The site on this SMI1/KNR4 family protein from Bacillales posed a problem of mixed chemistry. Aromatic rings lay among acidic and basic side chains, on strands bordered by carboxylate-rich loops. Any binder had to cover those rings while paying for the water it stripped from the charged groups around them.

Target sequence: MIFEKISFYPGKITYEDFDIDINKPLDFEDDGLKEDMFKVQYPDNFILDIGWYSGVNKFNIYIIKDFDWDNPIKKTECDLVDLYSKTETYAVYIRDLLSN

Starting binder, 72 residues: VVVYTPGERAERRYKFRRLLDVGEYPYKAAVASGEASPAELERIIEFYERKARRYAPDLVEHRELLRARIAQ

The minibinder faced the site with two helices, the first reaching the strands and nearby loops, the second lying mainly against loops. All structures and binding effects were computed, not measured. Each mutant was made from, and compared with, the parent sequence, meaning the best design up to that point. Replacements always refer to the binder.

## Mutant 1: L19I and V22E

Bearing L19I and V22E, the binder was predicted to bind more strongly. On the first helix, Ile19 rested against target Glu35 as leucine had. Val22 had lain against the target's Gly55 and Val56; Glu22 left Val56 but hydrogen-bonded to the Gly55 backbone. Binder Arg18 gained a bond to target Tyr62, while binder Tyr25 and Tyr48 lost their contacts with Val56 and Gly55, respectively. A polar partner may have suited the loop backbone, although neither replacement was tested alone. Both were carried forward.

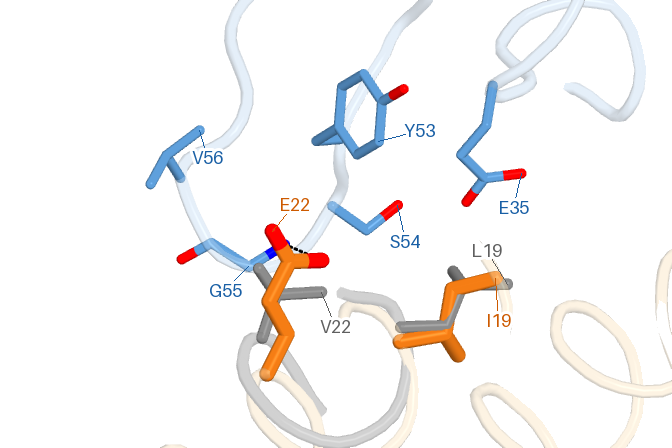
L19I and V22E near target Glu35, Gly55 and Val56, with old side chains gray, new ones orange and target residues blue. Dashes in these pictures mark polar contacts in a single prediction; the text follows the consensus of the predictions, so the two can differ.

## Mutant 2: Y14N and K51Y

When Y14N and K51Y were introduced, predicted affinity fell sharply, and no reliable binding geometry emerged. In the parent, first-helix Tyr14 lay against the target's Tyr62 and Trp69 and hydrogen-bonded to Tyr62. Second-helix Lys51 paired with target Glu35, bonded to the Leu33 backbone and touched Ser54. Losing either the ring or the charge could have been responsible.

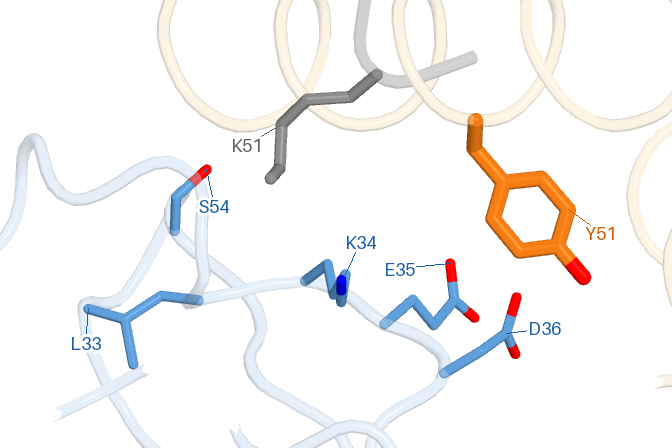
K51Y beside target Leu33, Glu35 and Ser54.

## Mutant 3: Y14M and K51I

Computationally, the binder carrying Y14M and K51I bound far less favorably than the parent sequence, with its placement uncertain. Methionine kept a greasy side chain at position 14 but offered no ring or hydroxyl, and isoleucine could not form a salt bridge with target Glu35. The two effects again could not be separated.

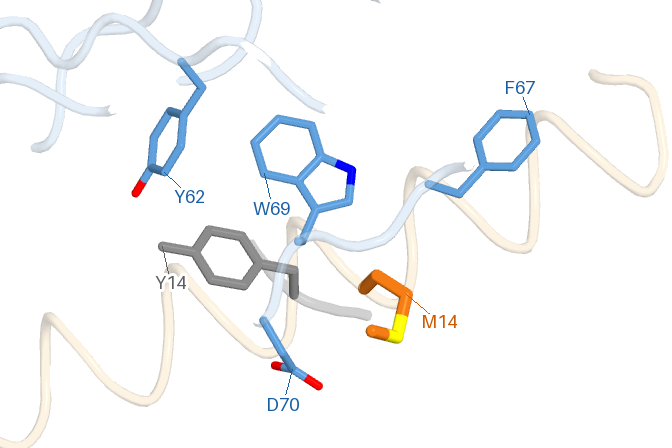
Y14M beside target Tyr62, Phe67 and Trp69.

## Mutant 4: G7F and R50K

Together, G7F and R50K weakened the predicted interaction. Gly7, early in the first helix, had only grazed target Phe67, and Phe7 now leaned on it. On the second helix, Lys50 formed a salt bridge with target Asp31, which arginine had scarcely reached. Binder Glu22 lost its close fit against target Gly55, but the otherwise promising contacts did not explain the decline.

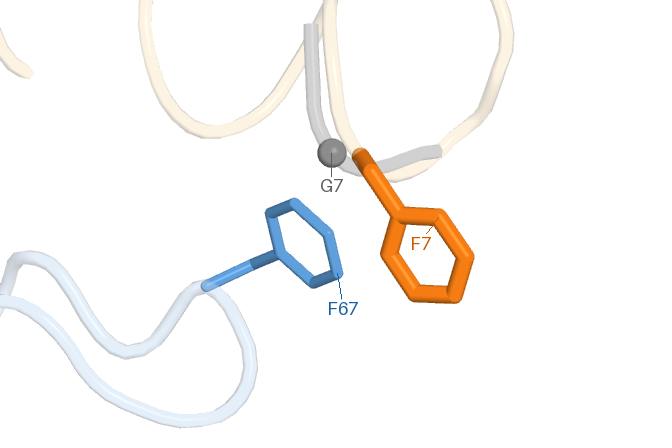
G7F beside target Phe67.

## Mutant 5: Y14A and Y48S

With Y14A and Y48S, the modelled association deteriorated greatly, and the binder found no dependable position. Tyr48, on the second helix, had only brushed the target's Ser54 and Gly55, whereas Tyr14 had been well engaged with Tyr62 and Trp69. Truncating Tyr14 seemed the likelier cause, though Tyr48 might also have supported the binder's fold.

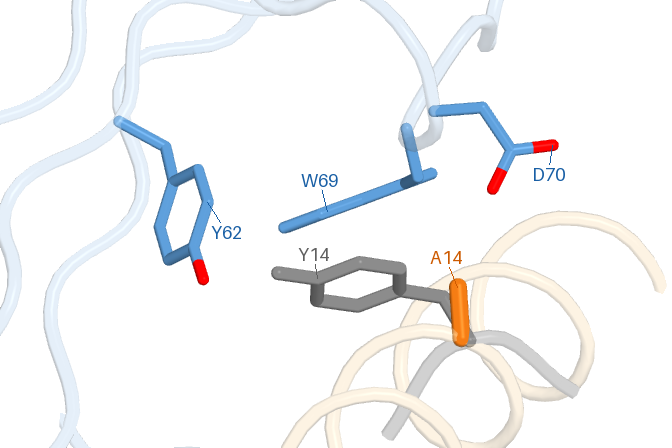
Y14A laid onto the parent's pose, beside target Tyr62 and Trp69.

## Mutant 6: E11Q and K15R

Bearing E11Q and K15R on its first helix, the binder was expected to bind less strongly. Glu11 had paired with target Lys39 while sitting near the like-charged Asp49; Gln11 hydrogen-bonded to both and stayed against Trp69. Arg15 kept the lysine's salt bridge to target Asp49 and bond to the Glu35 backbone, but exchanged Trp69 for Asp36. Relieving repulsion apparently did not make up for the lost ion pair or ring contact.

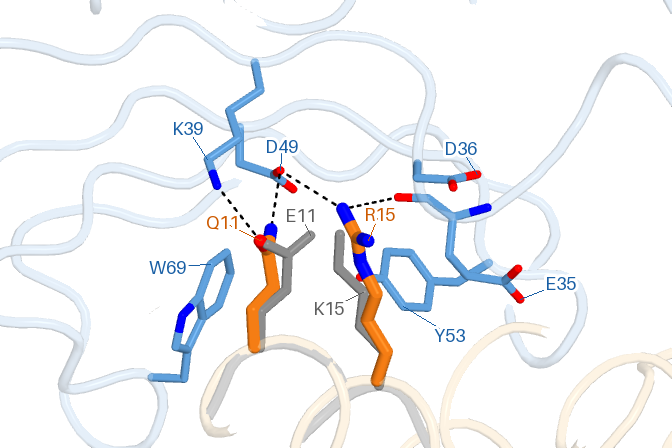
E11Q and K15R among target Glu35, Asp36, Lys39, Asp49 and Trp69.

## Mutant 7: R18Q

When R18Q was introduced, computed affinity fell. From the first helix, Arg18 had lain against target Tyr53, hydrogen-bonded to Asn60 and Tyr62, and paired with Glu77, despite nearby Lys75. Gln18 kept only the Tyr53 contact. This single replacement suggested that the strands favored arginine's reach and its charged, hydrogen-donating tip.

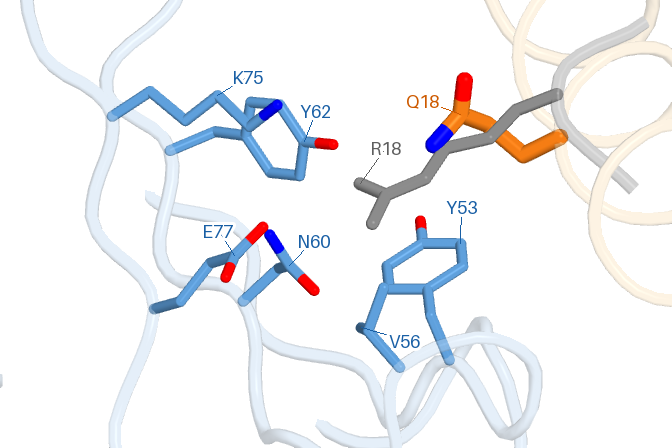
R18Q facing target Tyr53, Asn60, Tyr62 and Glu77.

## Mutant 8: Y14I and E22L

Computationally, the binder carrying Y14I and E22L fared far worse than the parent sequence and could not be placed with confidence. Branched isoleucine was probably a poor stand-in for a flat ring against target Tyr62 and Trp69. Leucine's side chain, meanwhile, could not reproduce the hydrogen bond from Glu22 to the target's Gly55 backbone.

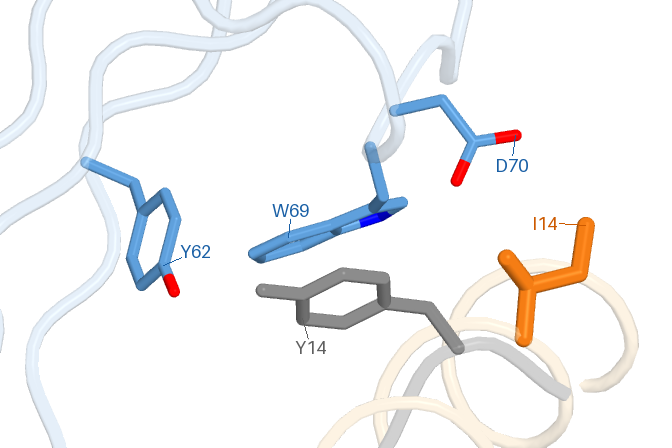
Y14I beside target Tyr62 and Trp69.

## Mutant 9: F47K

F47K left the predicted interaction about where it was. Phe47, on the second helix, had rested on target Ser54, and Lys47 instead formed a salt bridge with Glu29. Binder Glu22 also came near the like-charged target Glu35. The gains and losses seemed to balance, and the parent sequence was kept.

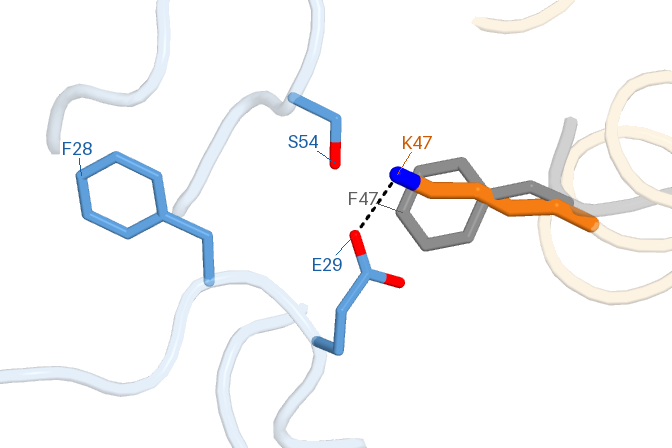
F47K near target Phe28, Glu29 and Ser54.

## Mutant 10: Y14L and R18V

With Y14L and R18V, the modelled association became much poorer, leaving no credible bound arrangement. These positions, a helical turn apart, had both hydrogen-bonded to target Tyr62. Neither aliphatic side chain could do so, and valine also lacked the length and charge to engage target Asn60 and Glu77.

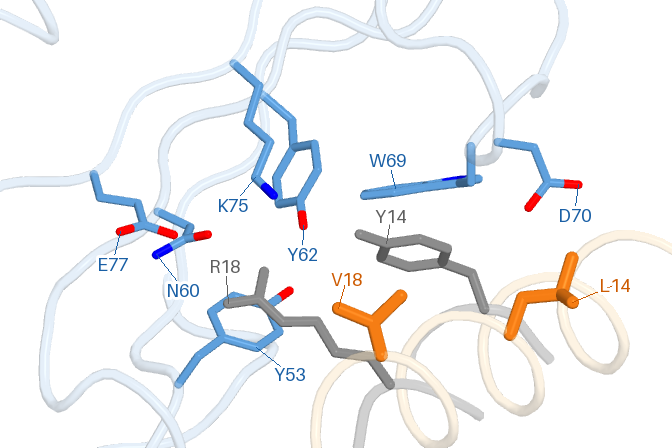
Y14L and R18V laid onto the parent's pose, facing target Tyr53, Asn60, Tyr62, Trp69 and Glu77.

## Mutant 11: R18N and R54Q

Bearing R18N and R54Q, the binder was predicted to bind far less strongly, in no well-defined orientation. Second-helix Arg54 had paired with target Asp36 while lying against Lys34. Neutral amides thus removed a positive charge from each helix, and asparagine was shorter even than the glutamine already tried at position 18. Each replacement's share of the loss remained unknown.

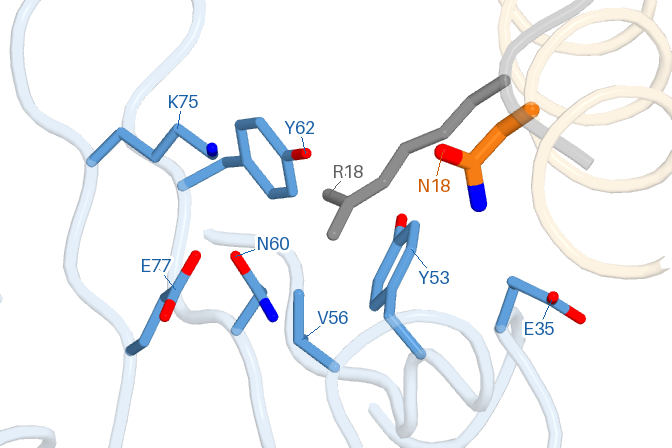
R18N facing target Tyr53, Asn60, Tyr62 and Glu77.

## Mutant 12: E22F

When E22F was introduced, predicted affinity dropped. Glu22 had fitted against target Gly55 and hydrogen-bonded to its backbone, whereas the phenyl ring made only glancing contact. That stretch of loop seemed to reward a polar partner more than hydrophobic bulk.

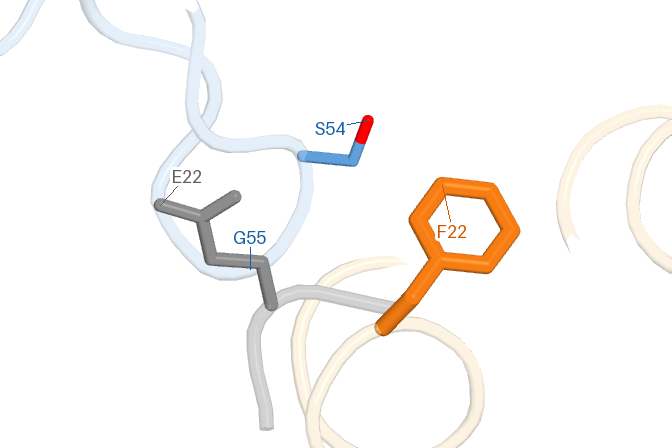
E22F near target Ser54 and Gly55, with the parent laid onto the mutant's pose.

## Mutant 13: E22S and Y55F

Computationally, the binder carrying E22S and Y55F bound much less favorably, and its pose was unresolved. Binder Tyr55, on the second helix, had lain against and hydrogen-bonded to target Glu35 and Asp36. Phenylalanine kept the ring but lacked the hydroxyl, while Ser22 may have been too short to reach target Gly55. Either loss could have mattered.

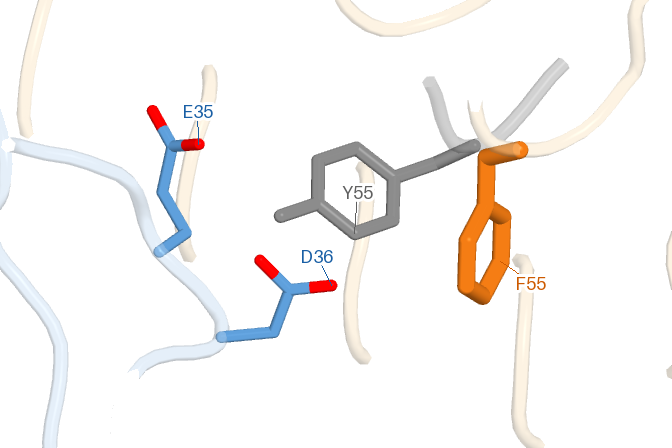
Y55F laid onto the parent's pose, beside target Glu35 and Asp36.

## Mutant 14: I19L and E22P

Together, I19L and E22P weakened the computed interaction. The restored Leu19 hardly reached target Glu35, Pro22 gave up the hydrogen bond to target Gly55, and binder Arg18 lost its bond to target Asn60. Proline, having no backbone NH, may also have disturbed the first helix.

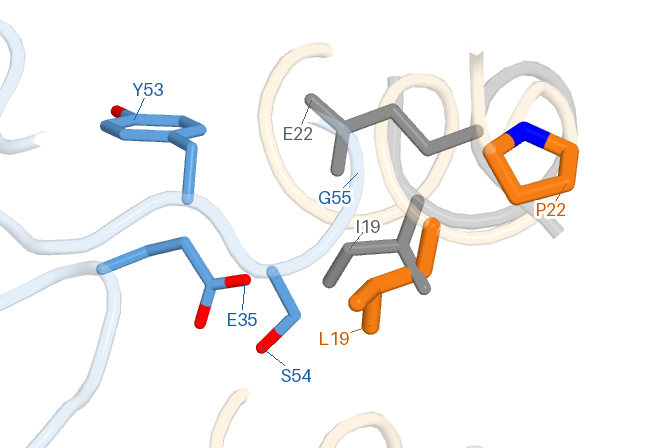
I19L and E22P near target Glu35 and Gly55.

## Mutant 15: E22N

With E22N, the modelled association seemed to hold. Asn22 hydrogen-bonded to the backbone of target Ser54 instead of Gly55, and binder Tyr48 regained its bond to Gly55. Position 22 therefore appeared to need a bond to this loop more than a negative charge. With no clear gain, Glu22 stayed.

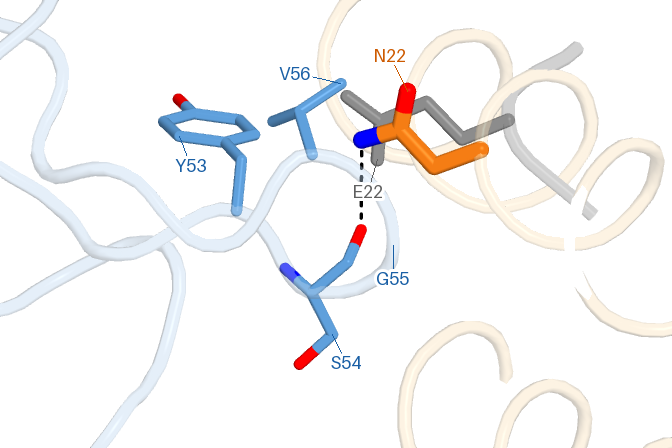
E22N beside target Ser54 and Gly55.

## Mutant 16: K15R and F47A

Bearing K15R and F47A, the binder was expected to bind less strongly. Arg15 kept the salt bridge to target Asp49 and added contacts with Asp36 and Tyr53, but again left Trp69. Ala47 had no lasting contact in place of the phenylalanine's with target Ser54, and binder Ile19 slipped off target Glu35. Both Arg15 mutants had now declined, though neither isolated that replacement.

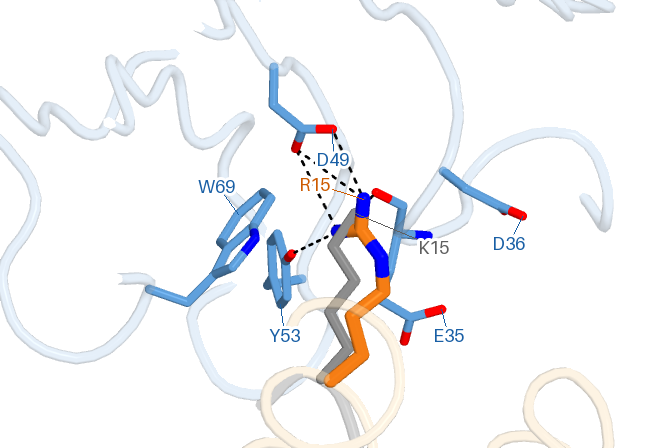
K15R among target Glu35, Asp36, Asp49, Tyr53 and Trp69.

## Mutant 17: P26Q

When P26Q was introduced, predicted affinity rose greatly. Pro26, on the first helix, had made no persistent contact in the parent. Gln26 hydrogen-bonded to the backbone of target Gly55, joining binder Glu22 there, although Glu22 now sat near the like-charged target Glu35. The added bond plausibly secured this end of the helix, and removing proline may also have eased the helix itself. This mutant became the parent sequence.

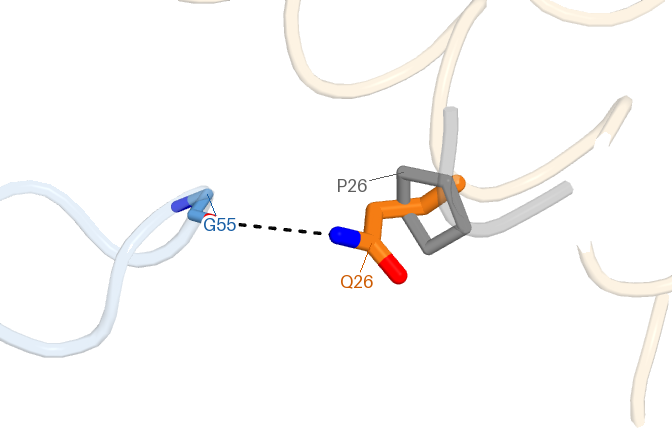
P26Q beside target Gly55.

## Mutant 18: E11Y and K51R

Computationally, the binder carrying E11Y and K51R bound far less favorably than the new parent. Tyr11 lay against target Lys39 and Trp69 but could not form the salt bridge, which binder Glu8 took up. Arg51 kept the lysine's bonds to target Leu33 and Glu35 and added Asp31 and Lys34, but left Ser54. Binder Lys15 also lost target Trp69, and binder Tyr48 lost target Ser54. Disturbed packing may have contributed, but the contacts did not fully explain so large a drop.

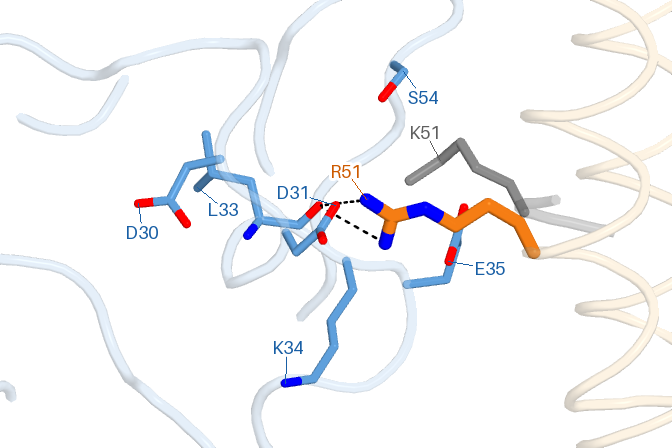
K51R near target Asp31, Leu33, Lys34, Glu35 and Ser54.

## What the predictions favored

The best design overall was mutant 17, carrying L19I, V22E and P26Q. Its interface was modelled with confidence, and it was predicted to bind far better than the starting binder.

Final sequence: VVVYTPGERAERRYKFRRILDEGEYQYKAAVASGEASPAELERIIEFYERKARRYAPDLVEHRELLRARIAQ

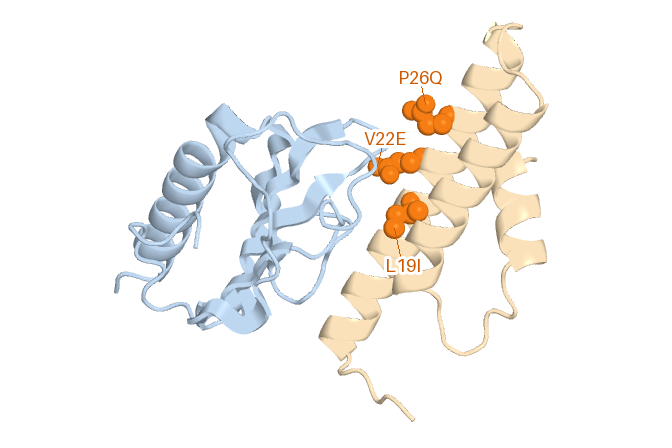
The final complex, with the target pale blue, the binder pale orange and side chains that differ from the start as orange spheres.

On the first helix, the predictions favored tyrosine at position 14, against the target's Tyr62 and Trp69. Every mutant lacking it fared far worse, although each carried a second replacement. Position 18 favored arginine, reaching target Tyr53, Asn60 and Tyr62; its Glu77 salt bridge was absent from the final model, where binder Arg17 paired with target Asp70. Glu11 and Lys15 complemented the target's Lys39 and Asp49 while covering Trp69, and Ile19 rested on Glu35. The target's Ser54–Gly55 backbone favored polar partners: glutamate or asparagine at position 22 and, most clearly, glutamine at 26.

On the second helix, the favored design met the target's acidic Glu35–Asp36 loop with the positive charges of Lys51 and Arg54 and the hydroxyl of Tyr55, none of them tested alone. Position 47 accepted phenylalanine or lysine.

The predictions argued against removing the ring at 14, shortening the side chain at 18, or placing a bulky hydrophobe or proline at 22. They also cautioned against treating arginine as interchangeable with lysine at 15 or 51, and against assuming that an extra contact meant a better interface.